# Designing a minibinder against an IrrE N-terminal-like domain

A phenylalanine on one strand of the target, an IrrE N-terminal-like domain-containing protein from Schleiferilactobacillus, meets both the first strand and the first helix of an 84-residue minibinder.

Target sequence: MIVTMDEEYQELFNQVLDYARRRGVGFILTKELQPDTPSASDPAKSLVVINMCWRDQKQLPYIAAHEIGHCLDGDGSSILYFTTTANHSKYEYHANKKAFEILLPLTIDGDCQPDQINAVDWMGKLHIPSWEVDSVQESVAEYLF

Starting binder: QNYDADVAMIKDEDGTYNINTDIDPDDPDYEEKKKSILKRALGIILYMIGAGLEPPPVAEDVDPKSSFKYTKEELEELYEKYKN

Predicted structure:
Amino acid sequence: MIVTMDEEYQELFNQVLDYARRRGVGFILTKELQPDTPSASDPAKSLVVINMCWRDQKQLPYIAAHEIGHCLDGDGSSILYFTTTANHSKYEYHANKKAFEILLPLTIDGDCQPDQINAVDWMGKLHIPSWEVDSVQESVAEYLF
Amino acid sequence: QNYDADVAMIKDEDGTYNINTDIDPDDPDYEEKKKSILKRALGIILYMIGAGLEPPPVAEDVDPKSSFKYTKEELEELYEKYKN
């Protein structure tokens, strides 16, 4: 899956942004922030801001998908989200489920058998936090069935 | 497993900003965790405020473990203090 970090990750990142555009989610890509500054979402404006200087470049496709996930469903929430490692709230669960709905079709052939998918390996390649394994497994099942 | 608190921001009806986190207020490392989160988040918070991307002033039903309330000017002061 990953031949060079820049090319394959950049392609996936661009596909995630293409998904956002098709769903009416705007995005700003900025290099004005520090490497440890989180990206953000503004669901009321259907807009995400992605820190392109983020310290973990392999994680950027997941970060983008996660922030886009906060904007999906169109509820117009007045809450701005600033997350780099989602880990325990109902808002983050929803955003992560949406992120996996975006990422799985872009990375896994829909014809794969469920027992051919190693969720932990997939998460490791995208730098998705290990505590998300149960929600990733749910999303894999939803994608392939 | 490493713990990083997520941050949400709401603008209150009086124009102040609530920075909501999942940091346990009884955590013995509370002040260090609070400082760490503010150091990481203030840049994007002020970037979005300066770009006009702040939320409208409403109260929303959130359930944070801890919340820090600041004016814009206080956020700017903290940013200058912490950005080293």

However plausible they seem, the structures and binding effects here are computed predictions, not measurements. Each variant is built on and compared with the template, meaning the best design so far. All changes are in the binder.

## Histidine in place of Ala51

Problem: What is your verdict on histidine in place of Ala51: a help, a hindrance, or neither?

Solution: A predicted help. Neither residue makes a lasting target contact from this position in the first helix, so the contacts do not explain the gain. His51 joins the template.

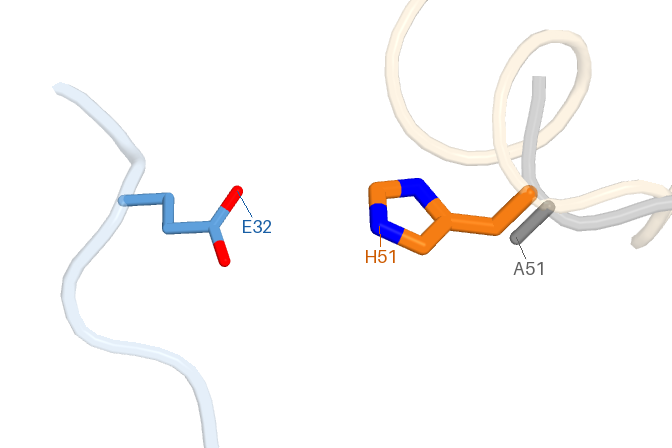
Histidine in place of Ala51 near target Glu32, with the old side chain gray, the new one orange and target residues blue. Each close-up shows one of several predicted models, with close polar atoms joined by dashes; the text follows the consensus of the predictions, so the two can differ.

## Glutamine in place of Tyr47

Problem: Should I expect glutamine in place of Tyr47 to boost binding?

Solution: No, expect a steep decline. From the helix, Tyr47 hydrogen-bonds to target Thr30 and lies against Thr30, Glu32, Leu33 and Val49. The variant has no reliable pose. Glutamine can also form hydrogen bonds, so the likelier loss is the broad aromatic surface.

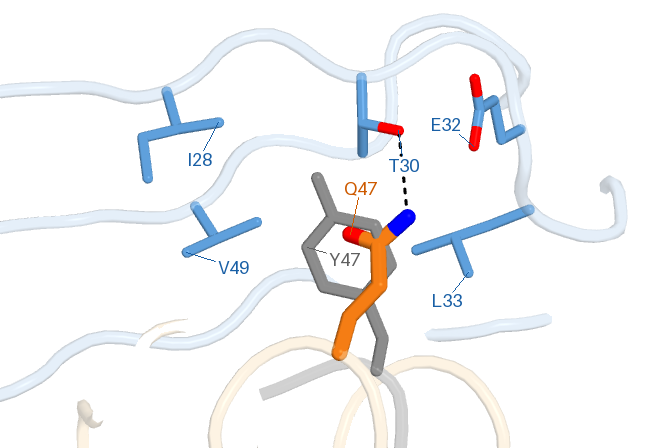
Glutamine in place of Tyr47, with target Ile28, Thr30, Glu32, Leu33 and Val49.

## Leucine in place of Ile45

Problem: I only have budget for variants that improve binding. Does leucine in place of Ile45 qualify?

Solution: It doesn't; predicted binding falls sharply. Ile45, on the helix, rests against target Phe82, and with leucine the binder cannot be placed confidently. The two residues match in size but branch differently, suggesting that shape matters here.

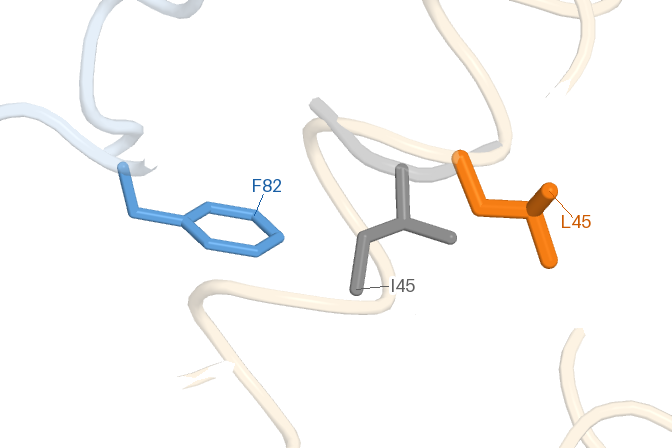
Leucine in place of Ile45, beside target Phe82.

## Phenylalanine in place of Ile45

Problem: Is phenylalanine in place of Ile45 a help, a hindrance, or neither?

Solution: A major hindrance, by prediction. A ring could in principle stack on target Phe82, but no convincing complex emerges. As with leucine, hydrophobic character apparently cannot substitute for the fit of isoleucine.

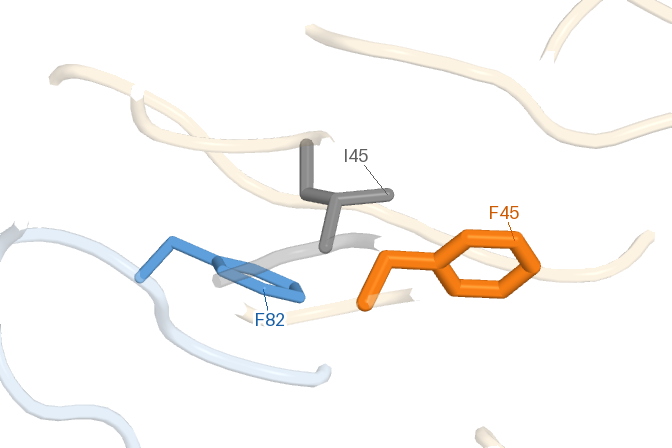
Phenylalanine in place of Ile45, beside target Phe82.

## Histidine in place of Ile44, phenylalanine in place of Leu53

Problem: Should I expect a boost from histidine in place of Ile44 together with phenylalanine in place of Leu53?

Solution: No, expect a large decline. In the template, helix residue Ile44 touches target Thr37, Ala40, Val49 and Phe82, while loop residue Leu53 touches target Lys45 and Leu47. The variant's pose is uncertain. Polar histidine may suit that largely nonpolar patch poorly, but this pair alone cannot apportion blame.

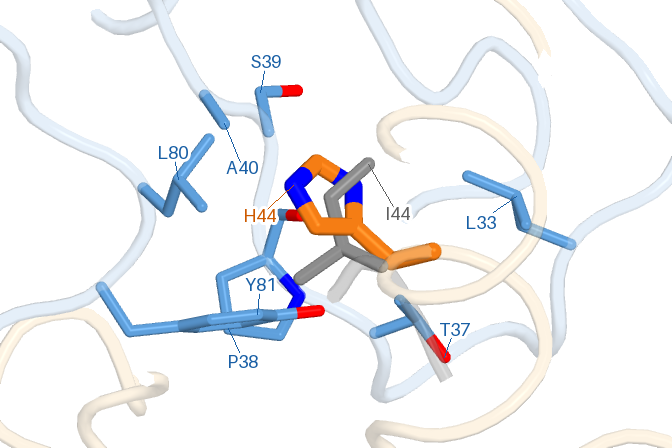
Histidine in place of Ile44, with target residues including Leu33, Thr37, Pro38 and Ala40.

## Phenylalanine in place of Met9

Problem: I can only fund improvements. Does phenylalanine in place of Met9 qualify?

Solution: It doesn't; computed binding goes down. Met9, in the first strand, makes a backbone-to-backbone hydrogen bond with target Leu80 and nestles against Leu80 and Phe82. The variant lacks a dependable pose, perhaps because a rigid ring cannot settle where flexible methionine does.

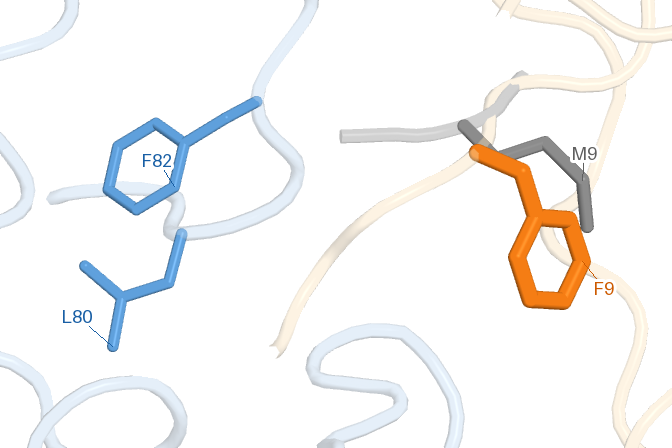
Phenylalanine in place of Met9, with target Leu80 and Phe82.

## Phenylalanine in place of Leu53

Problem: What is your verdict on phenylalanine in place of Leu53 by itself?

Solution: A predicted hindrance. Leucine's contacts with target Lys45 and Leu47 give way to an uncertain pose, so the ring may fit poorly there. The decline is milder than for the earlier pair, suggesting that histidine at binder position 44 does harm of its own.

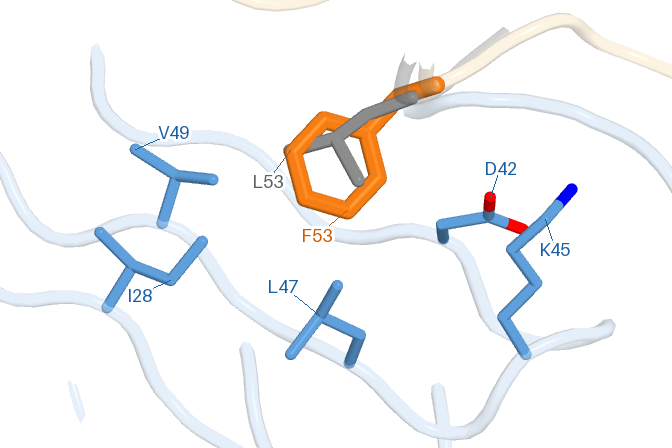
Phenylalanine in place of Leu53, with target Ile28, Asp42, Lys45, Leu47 and Val49.

## Serine in place of Thr16, isoleucine in place of Tyr47

Problem: Should I expect serine in place of Thr16, plus isoleucine in place of Tyr47, to boost binding?

Solution: No, expect a heavy loss. Thr16, in the second strand, has no persistent target contact, whereas Tyr47 spans target Thr30, Glu32, Leu33 and Val49. No trustworthy pose results. Losing the ring is the likelier cause, although neither change is tested alone.

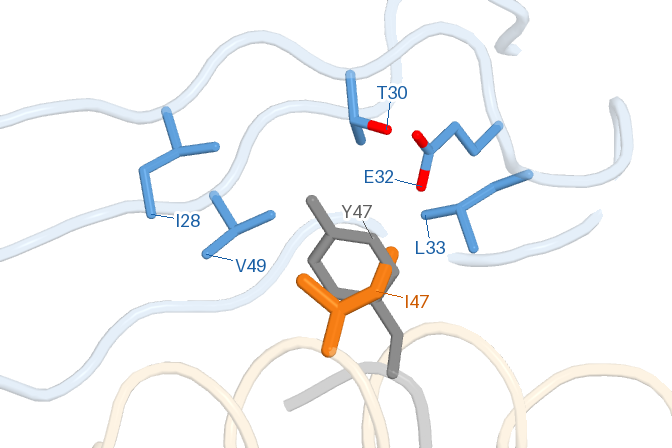
Isoleucine in place of Tyr47, with target Ile28, Thr30, Glu32, Leu33 and Val49.

## Tyrosine in place of Asp6

Problem: My budget covers only better binders. Does tyrosine in place of Asp6 qualify?

Solution: It doesn't; modelled binding drops. Loop residue Asp6 sits near the like charge of target Glu92, but also hydrogen-bonds to target Asn87 and Ser89. Tyrosine removes the charge and leaves the pose in doubt. Those bonds may be worth more than relief from repulsion.

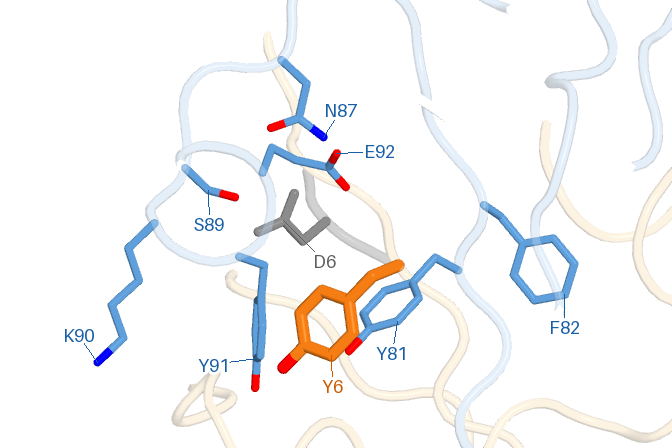
Tyrosine in place of Asp6, laid onto the template's pose, with target residues including Asn87, Ser89 and Glu92.

## Glycine in place of Val7

Problem: Would you call glycine in place of Val7 a help, a hindrance, or neither?

Solution: A severe hindrance, as predicted binding goes. Strand residue Val7 pairs its backbone with that of target Phe82 and also leans on that residue. The variant finds no clear pose. Glycine removes the side chain and probably loosens the strand as well.

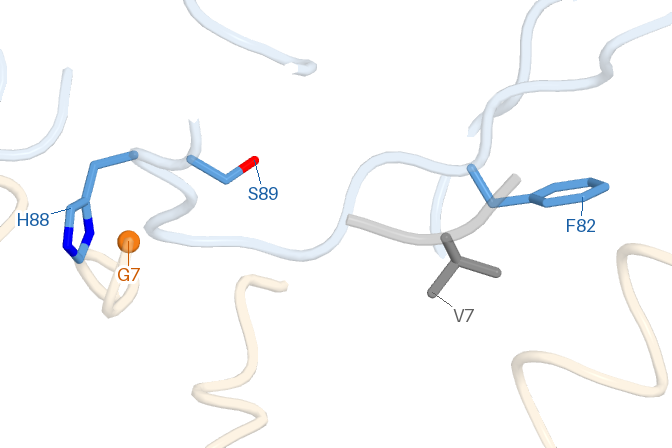
Glycine in place of Val7, laid onto the template's pose, with target Phe82, His88 and Ser89.

## Proline in place of Leu53

Problem: Should I expect proline in place of Leu53 to strengthen binding?

Solution: No, expect a sharp decline. Leucine reaches target Lys45 and Leu47, while the proline variant cannot be positioned reliably. Proline has less reach and restricts the backbone, so it may distort the loop following the helix.

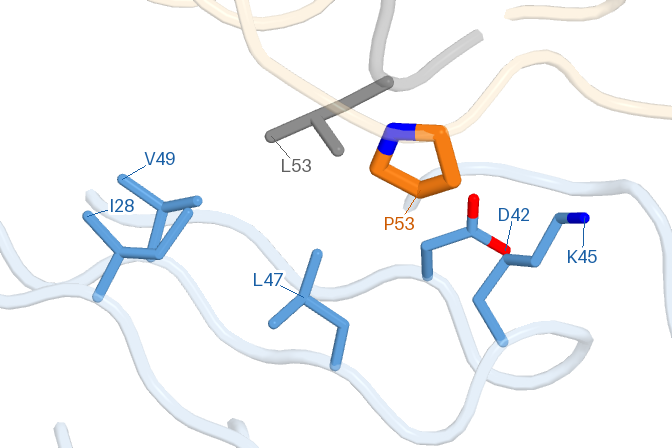
Proline in place of Leu53, with target Ile28, Asp42, Lys45, Leu47 and Val49.

## Isoleucine in place of Val7, leucine in place of Ile44

Problem: I can afford only gains. Does isoleucine in place of Val7, with leucine in place of Ile44, qualify?

Solution: It doesn't; predicted binding plunges. Both original residues touch target Phe82, and the variant has no credible pose. Packing there may be too snug even for conservative changes, though either one could be responsible.

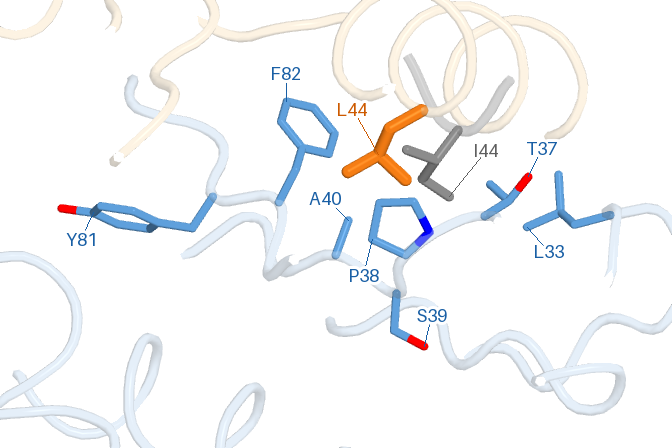
Leucine in place of Ile44, laid onto the template's pose, with target residues including Thr37, Ala40 and Phe82.

## Tyrosine in place of Ala41

Problem: Could you give me your verdict on tyrosine in place of Ala41?

Solution: A large predicted help. Ala41, on the helix, makes no lasting target contact. Tyrosine reaches target Pro38 and Phe82 and hydrogen-bonds to the backbone of Thr83, so it probably fills vacant space while anchoring its polar tip.

Elsewhere, binder Asp6 and Asp22 gain hydrogen bonds to target His88, and Asp6 no longer sits against the like-charged target Glu92. These shifts may contribute too. Tyr41 joins His51 in the template.

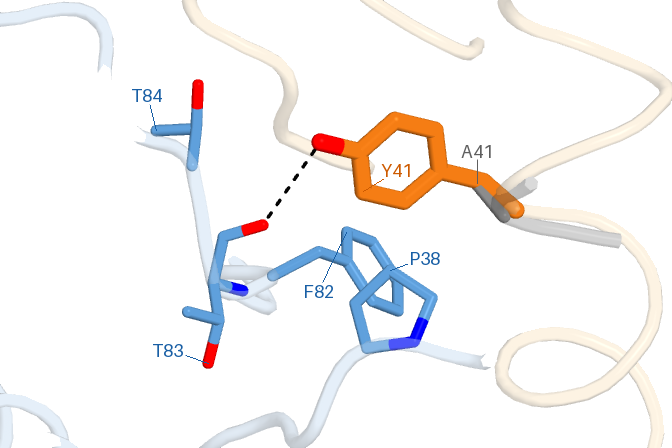
Tyrosine in place of Ala41, with target Pro38, Phe82, Thr83 and Thr84.

## Phenylalanine in place of Tyr47

Problem: Should I expect phenylalanine in place of Tyr47 to boost binding?

Solution: No, expect essentially no change. The hydrogen bond to target Thr30 and the contact with Glu32 disappear, but the ring still covers Thr30, Leu33 and Val49 and adds Ile28. Binder Arg40 and Ile44 also gain contacts with target Thr37 and Leu33, respectively. Set beside the glutamine result, this suggests that the ring matters more than the hydroxyl. The template keeps Tyr47.

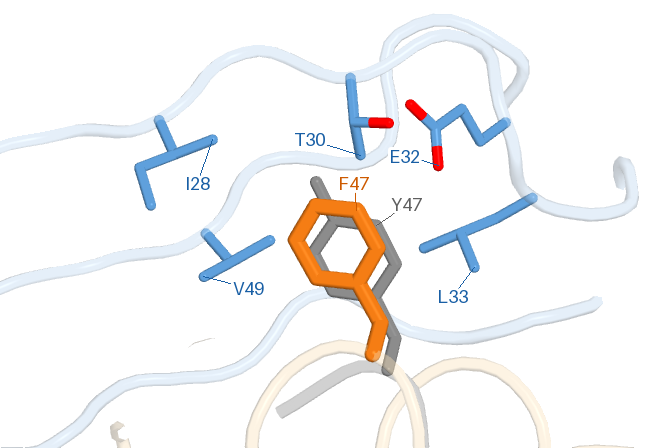
Phenylalanine in place of Tyr47, with target Ile28, Thr30, Glu32, Leu33 and Val49.

## Alanine in place of Gly43

Problem: Only improvements fit my budget. Does alanine in place of Gly43 qualify?

Solution: It doesn't; computed binding is flat. Both residues merely graze target Leu33 and Thr37. Alanine generally suits a helix better, but its methyl group seems to add little here, and Gly43 stays.

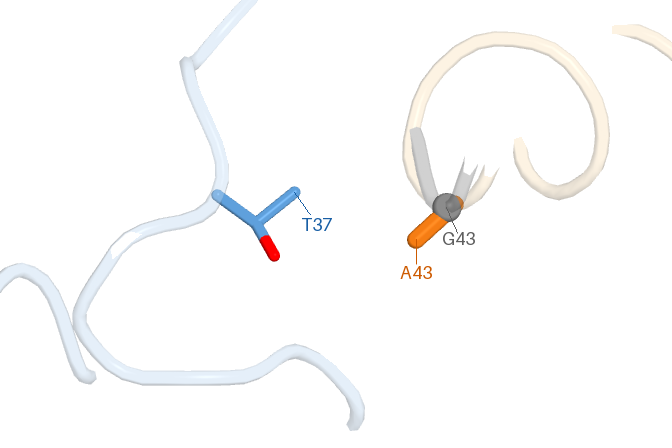
Alanine in place of Gly43, near target Thr37.

## Serine in place of Met48

Problem: Is serine in place of Met48 a help, a hindrance, or neither?

Solution: A large predicted hindrance. Met48 extends from the helix to target Ala40, Val49 and Leu80, whereas serine only brushes Val49. A short polar side chain probably leaves this hydrophobic patch unfilled, and new contacts from binder Ile44 and Tyr47 do not compensate.

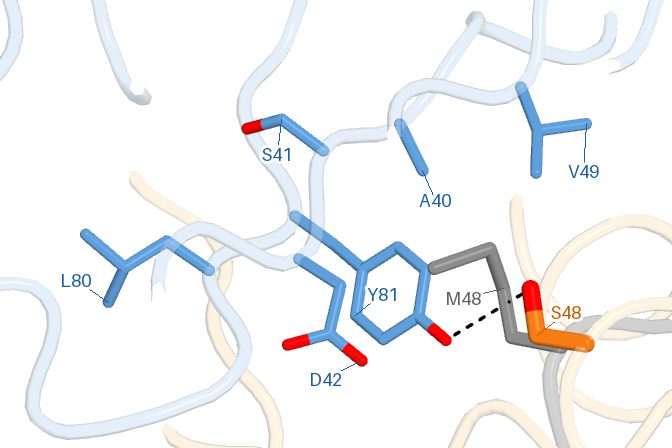
Serine in place of Met48, with target residues including Ala40, Val49 and Leu80.

## Serine in place of Ile10, lysine in place of Pro56

Problem: Should I expect a boost from serine in place of Ile10 together with lysine in place of Pro56?

Solution: Yes, a boost is predicted. On the strand, Ile10 rests against target Ile79, which serine only skims. In the loop, Pro56 has no stable contact, and lysine just reaches target Ser78.

The benefit may be indirect: binder Ala8 now meets target Tyr81, and binder Arg40 gains contact with target Asp36 and a backbone hydrogen bond to Thr37, although binder Pro55 loses target Ser78. Neither change can be credited alone, and both are carried forward.

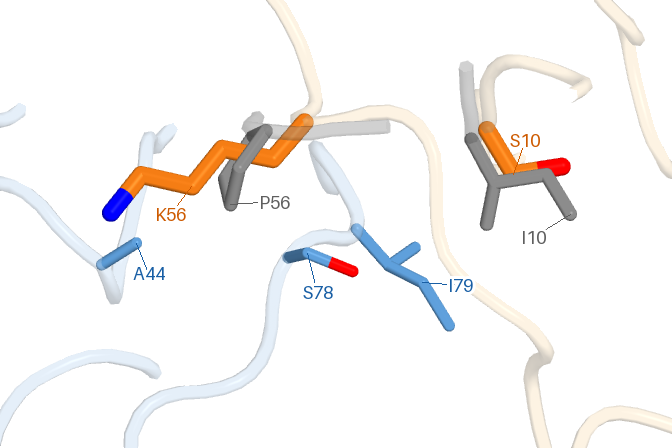
Serine in place of Ile10 and lysine in place of Pro56, with target Ala44, Ser78 and Ile79.

## The resulting design

The best design overall carries Ser10, Tyr41, His51 and Lys56. It has a confidently modelled interface and is predicted to bind far better than the start.

Final binder: QNYDADVAMSKDEDGTYNINTDIDPDDPDYEEKKKSILKRYLGIILYMIGHGLEPKPVAEDVDPKSSFKYTKEELEELYEKYKN

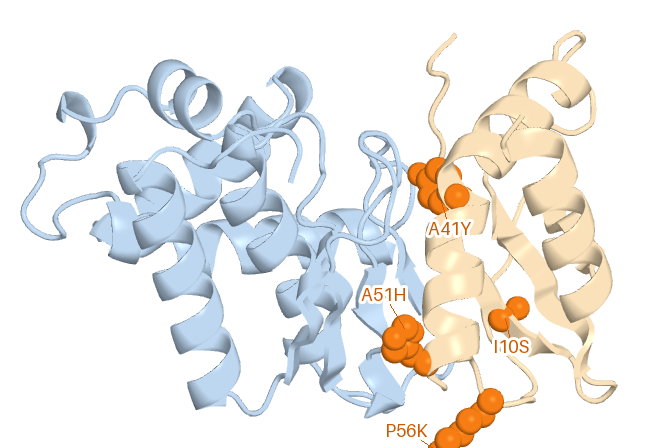
The whole final complex, with the target pale blue, the binder pale orange and side chains that differ from the start as orange spheres.

## What this target wants

The predictions favor a binder that surrounds target Phe82 with closely fitted side chains: Val7 and flexible Met9 from the strand, and Ile44, Ile45 and Tyr41 from the helix. They also favor an aromatic ring at binder position 47, a long nonpolar side chain such as methionine at 48, and leucine at 53. Hydrogen bonds complement this packing, with the binder's strand pairing to target Leu80 and binder Asp6 and Asp22 engaging the target loop around His88.

The predictions argue against removing bulk at binder positions 7, 47 and 48, altering the branching around target Phe82, putting rings at 6, 9, 45 or 53, or placing proline at 53. They favor preserving that core and exploring its margins, especially where a small residue can be extended to reach the target.